The target is the HIT domain-containing protein from Lachnoanaerobaculum.

Target sequence: MKDNNCAYCVQGDLLDKFGYPVGQMESGYLYIFKEQTKMGRVILAYKDHVSEIVDISDEERNLFFADVNKIAKVVHKVFAPSKVNYGMYGDTGCHLHMHIVPKYEGGDEWGSTFTMNPDKKYLKDSDYEEMAKIFRRDLNIEK

Starting minibinder: SPEEMYEEVLEMAKDDPGLYEFVKSIADKNMEGREGESDEEAVERQKFFFRVLGQLLEQALQQ

Every structure and binding effect here is a computer prediction, not a measurement.

Problem: The starting design is the first template. Its F22 lies against target Y104, G106 and G107, while V52 and L56 share target M39 and L123. What follows from F to S at position 22, V to E at position 52 and L to Q at position 56?

Solution: Predicted binding is much weaker, and the model cannot place the mutant reliably. Stripping this much hydrophobic surface is a likely cause.

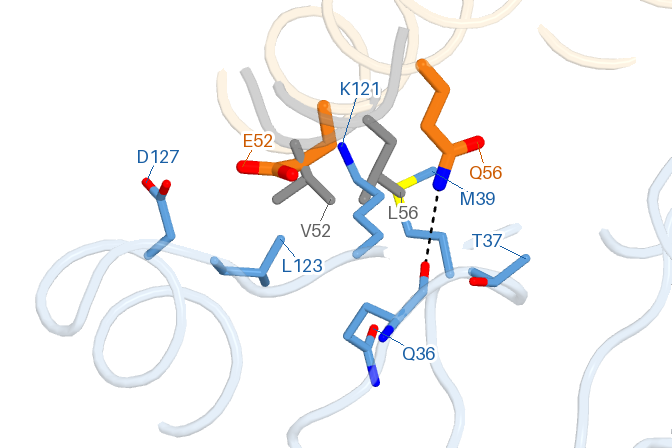
L to Q at position 56 and V to E at position 52 near target M39, K121 and L123, with old side chains gray, new ones orange and target residues blue. Dashes in these pictures mark polar contacts in a single prediction; only those that persist from model to model count as bonds in the text.

Problem: Binder loop residue R34 hydrogen-bonds to the backbone of target K77. What about R to Q at position 34, with F to R at position 22 and L to E at position 56?

Solution: Predicted affinity falls sharply, leaving no trustworthy pose. Charges replace hydrophobic contact residues, and may be costly to bury.

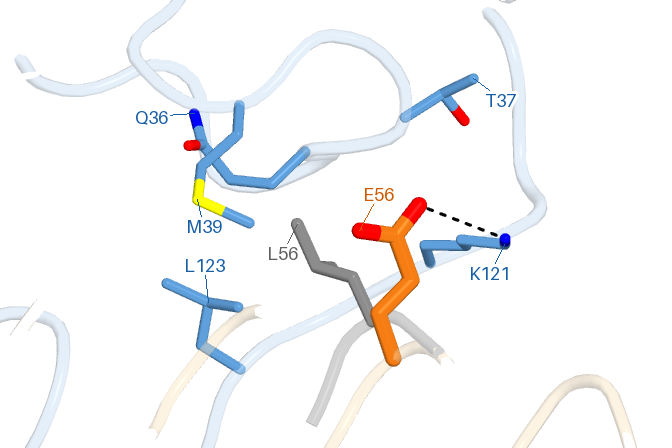
L to E at position 56 beside target Q36, M39, K121 and L123.

Problem: Q55, in the binder's third helix, touches target L123 and hydrogen-bonds to D127 and the K124 backbone. How does Q to P at position 55 fare alongside F to L at position 22?

Solution: The predicted effect is strongly negative, and the pose is uncertain. Proline cannot make glutamine's side-chain hydrogen bonds and probably distorts the helix.

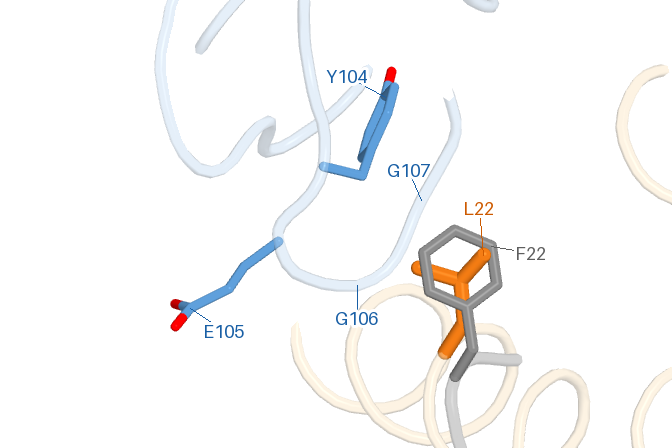
F to L at position 22 beside target Y104 through G107.

Problem: Binder L53, like L56, rests on target M39, while Q59 touches K121 and hydrogen-bonds to the Y122 backbone. What comes of L to P at position 53, L to M at position 56 and Q to V at position 59?

Solution: The modelled interaction gets far weaker, with no dependable placement. A mid-helix proline is again suspect, though valine also lacks glutamine's hydrogen-bonding group.

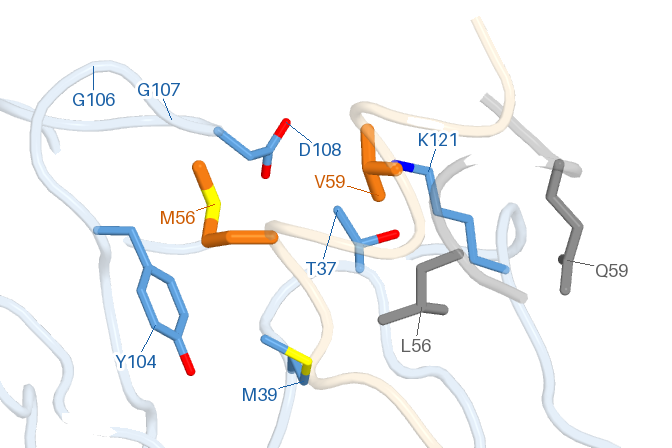
L to M at position 56 and Q to V at position 59, overlaid on the template's pose, with target M39, Y104 and K121.

Problem: Binder K29 only grazes target A80 and S82. What happens with K to M at position 29, V to I at position 52 and Q to Y at position 59?

Solution: The combination is predicted to diminish binding greatly. Without a reliable pose, there are no contacts to explain why.

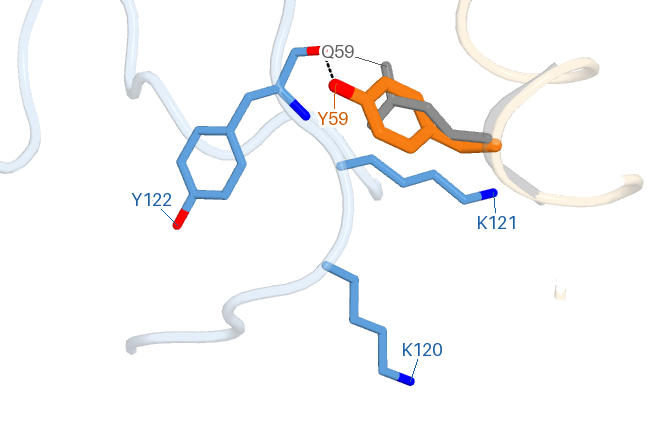
Q to Y at position 59 beside target K120, K121 and Y122.

Problem: Binder R34 and Q59 both hydrogen-bond to the target's backbone. What is the effect of R to G at position 34 and Q to I at position 59?

Solution: Predicted affinity falls a long way, and the binding mode is unresolved. Neither new side chain can form a hydrogen bond, which may account for it.

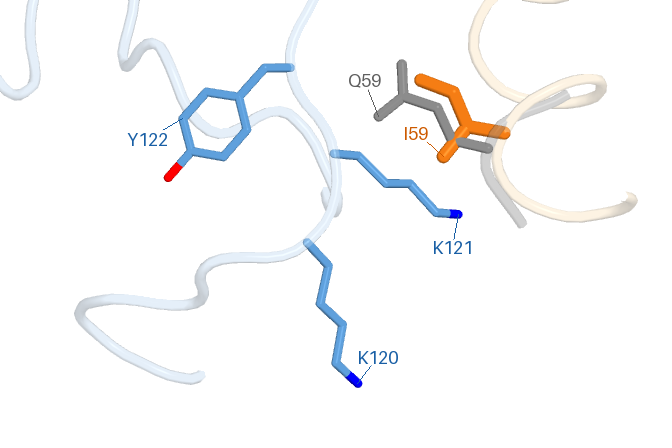
Q to I at position 59 beside target K120, K121 and Y122.

Problem: Binder F49 sits against target M39 and F79, and F22 against the Y104 loop. How do F to Y at position 22 and F to D at position 49 play out?

Solution: Predicted binding is much weaker. Y22 keeps the old ring's contacts, but D49 hardly reaches the target, and neighboring binder F48 loses target V78. The aspartate is the likelier culprit, since a short, charged side chain suits a greasy patch poorly.

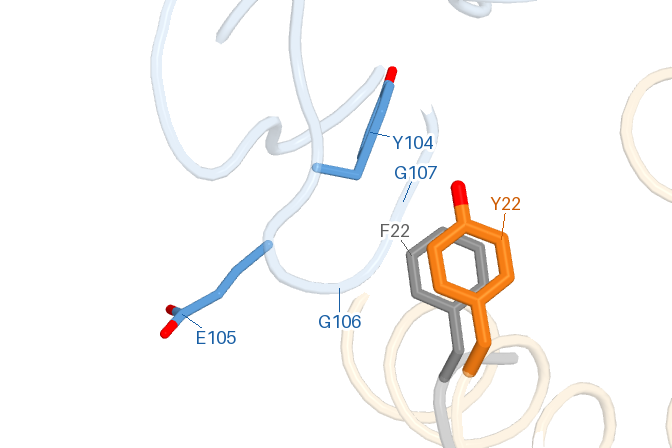
F to Y at position 22 beside target Y104 through G107.

Problem: With the same loop contact at binder F22 and only a glancing one at K29, what do F to V at position 22 and K to R at position 29 do?

Solution: Predicted affinity is essentially unchanged, so the template stays. V22 touches only target G106, while R29 lies against A80 and hydrogen-bonds to its backbone. A loss and a gain may be cancelling.

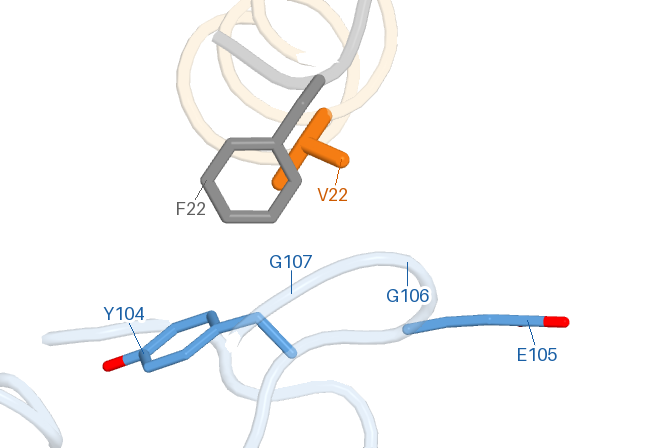
F to V at position 22 beside target Y104 through G107.

Problem: Binder R34 meets target K77, L53 meets M39, and L56 spans Q36, M39, K121 and L123. What results from R to F at position 34, L to M at position 53 and L to E at position 56?

Solution: The predicted effect is heavily negative. F34 touches K77 without the hydrogen bond, and M53 has no lasting contact. E56 keeps M39 and forms a salt bridge with K121, but gives up Q36 and L123. Binder F49 also loses M39. The new charge pairing apparently cannot repay the lost packing.

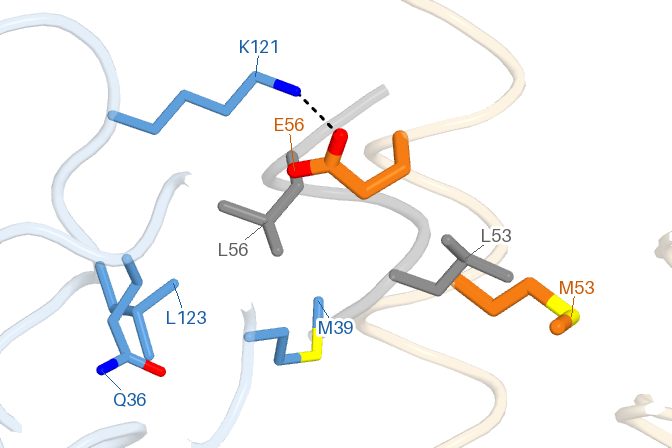
L to E at position 56 and L to M at position 53 near target Q36, M39, K121 and L123.

Problem: Binder N30 brushes target V78, F79 and A80, and V52 sits on M39 and L123. What about N to S at position 30 with V to T at position 52?

Solution: The modelled interaction gets weaker. S30 has no stable contact, while T52 keeps valine's partners. Threonine matches valine's shape but brings a hydroxyl to a nonpolar surface, so either replacement could be responsible.

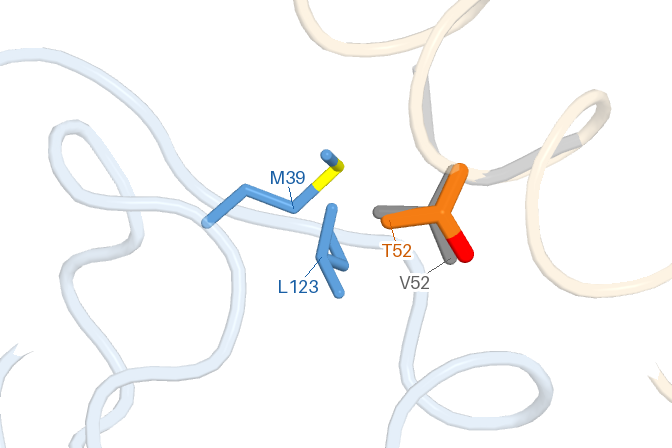
V to T at position 52 beside target M39 and L123.

Problem: Binder E44 forms a salt bridge with target R137, F48 covers V78, F79, E130, M131 and I134, and L56 lies between M39 and K121. What follows from E to S at position 44, F to L at position 48 and L to I at position 56?

Solution: Predicted affinity rises, and this mutant becomes the template. S44 hydrogen-bonds to R137, L48 keeps E130, M131 and I134, and I56 keeps Q36, M39 and K121. Binder R51 gains a salt bridge with target D127, and E41 reaches R137. The smaller leucine may let the helix settle better, but no replacement can be credited alone.

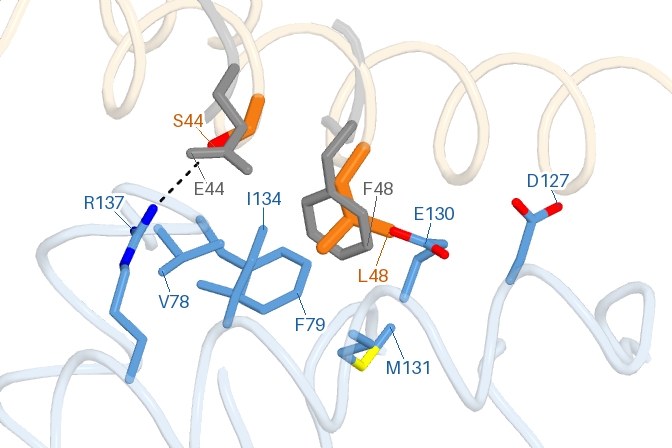
F to L at position 48 and E to S at position 44 near target F79, M131, I134 and R137.

Problem: Binder L48 now rests on target E130, M131 and I134, and Q55 still hydrogen-bonds to K124 and D127. How do L to V at position 48 and Q to N at position 55 compare?

Solution: Predicted binding is weaker. V48 keeps the same partners, and N55 holds D127 but misses the K124 backbone. Binder S44 also loses its bond to R137. The shorter side chains may lack reach, and both favor helices less.

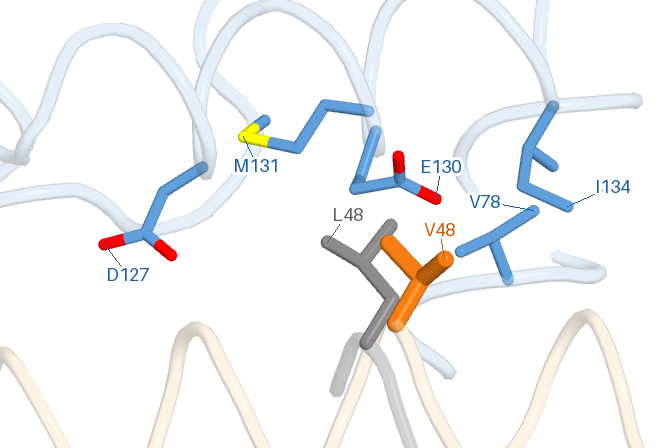
L to V at position 48 beside target E130, M131 and I134.

Problem: Binder E37 skims target K77, F22 covers Y104 through G107, and Q55 bonds to K124 and D127. What comes of F to L at position 22, E to Q at position 37 and Q to F at position 55?

Solution: Predicted affinity falls steeply, and no convincing pose emerges. Losing the hydrogen bonds of Q55 is one plausible reason.

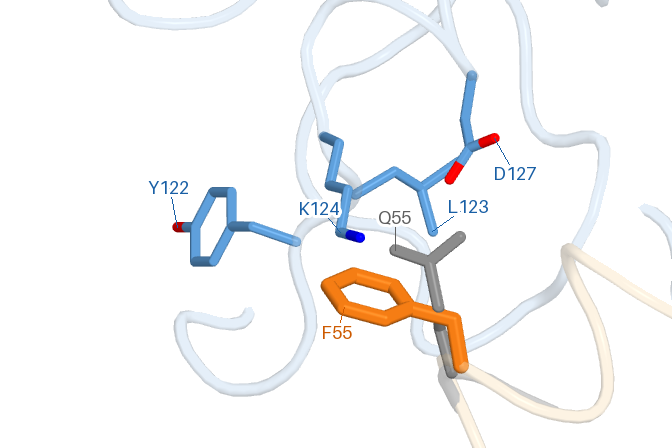
Q to F at position 55 beside target L123, K124 and D127.

Problem: Binder R45 touches target K77 and V78, and I56 touches Q36, M39 and K121. What happens with R to K at position 45 and I to F at position 56, plus F to W at position 22 by the Y104 loop?

Solution: The modelled interaction gets much weaker. W22 hydrogen-bonds to the backbone of target E105. K45 pairs with D138 but sits near the positive K77 and R137. F56 retains only K121, and binder F49 loses M39 too. Repulsion and poorer packing on M39 probably outweigh the new bonds.

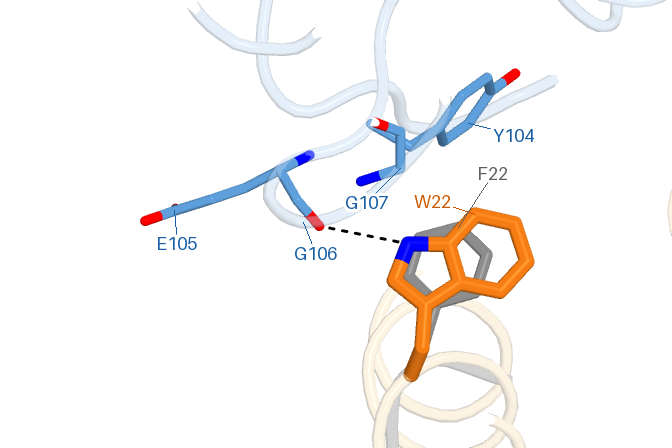
F to W at position 22 beside target Y104 through G107.

Problem: Binder L48 lies on target M131 and I134, and I56 on M39. What is the effect of L to W at position 48 and I to T at position 56?

Solution: The pair is predicted to diminish binding severely, and the pose is unreliable. Tryptophan may be too bulky, and threonine offers less hydrophobic surface.

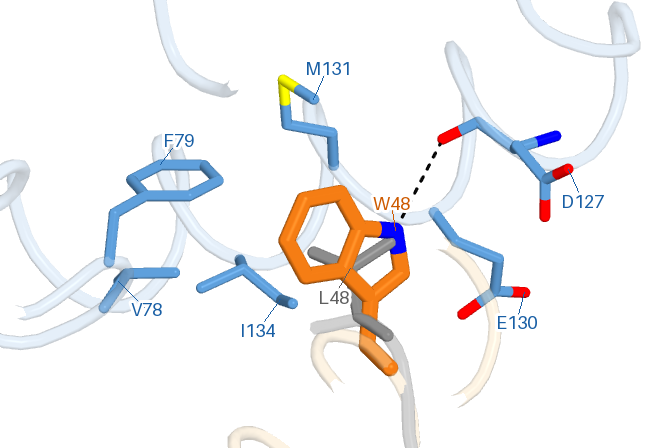
L to W at position 48 near target F79, M131 and I134.

Problem: In the template, K29 touches target A80, and A60 only just reaches K121. What do K to R at position 29 and A to E at position 60 do?

Solution: The predicted effect is positive, and both replacements enter the template. R29 again hydrogen-bonds to the A80 backbone, and E60 forms a salt bridge with K121. Unlike glutamate at position 56, this one pairs with the lysine without displacing a hydrophobic contact, which may explain the difference.

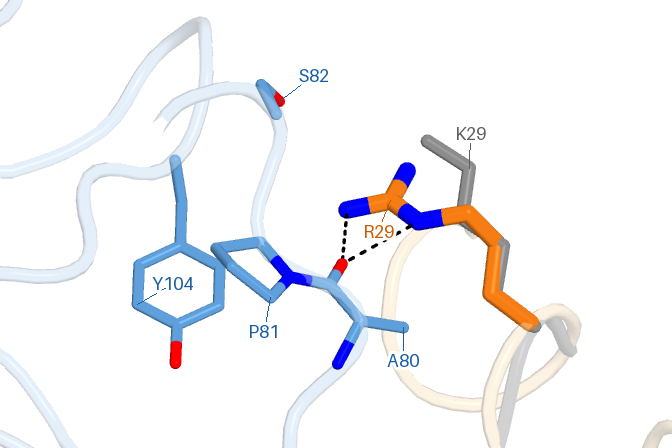
K to R at position 29 near target A80, P81 and S82.

Problem: Binder E3 has no persistent target contact, E37 skims K77, and S44 hydrogen-bonds to R137. What results from E to P at position 3, E to Y at position 37 and S to E at position 44?

Solution: Predicted binding is stronger, and all these replacements are kept. Y37 lies against target K77 and D138 and hydrogen-bonds to D138. The restored E44 regains its salt bridge with R137 and touches I134, while binder R29 adds a bond to the P81 backbone. P3 stays off the interface, so the gain more likely comes from Y37, E44 or both.

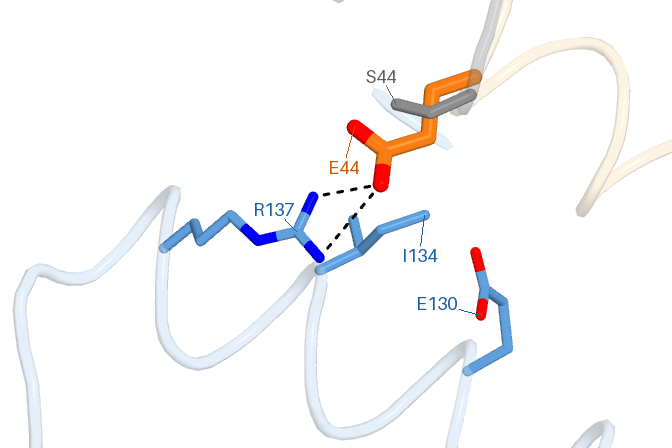
S to E at position 44 beside target E130, I134 and R137.

That mutant is the best overall, with a confidently modelled interface and much stronger predicted binding than the start. It carries P3, R29, Y37, L48, I56 and E60.

Final design: SPPEMYEEVLEMAKDDPGLYEFVKSIADRNMEGREGYSDEEAVERQKLFFRVLGQILEQELQQ

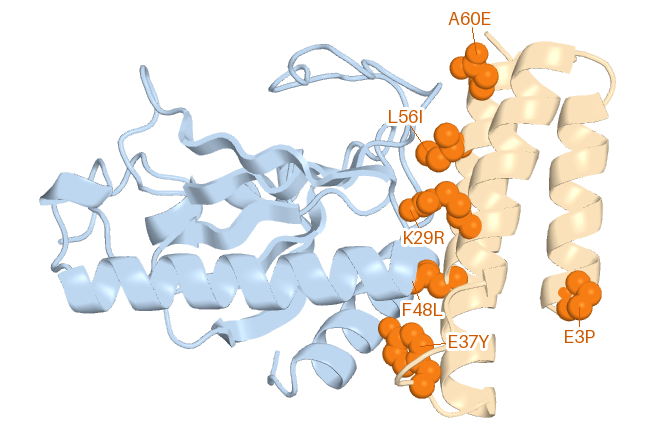
The final complex, with the target pale blue, the binder pale orange and side chains that differ from the start as orange spheres.

The predictions favor a hydrophobic face on the binder's third helix: L48 against target M131 and I134, F49 against M39 and F79, and medium-sized aliphatic V52, L53 and I56 around M39. On the second helix, F22 and I26 cover target Y104, although valine at position 22 is tolerated alongside R29.

Around that core, they favor polar side chains with enough reach. Binder Q55, Q59, R29 and N30 hydrogen-bond to the target's backbone. E44 pairs with target R137, R45 with D138, R51 with D127 and E60 with K121, while Y37 offers a ring to K77 and a hydrogen bond to D138.

The things to avoid, judging from combined replacements, are prolines within the third helix, polar or charged residues at positions 49, 52 and 56, tryptophan at 48, phenylalanine at 56, and loss of the glutamines at 55 and 59.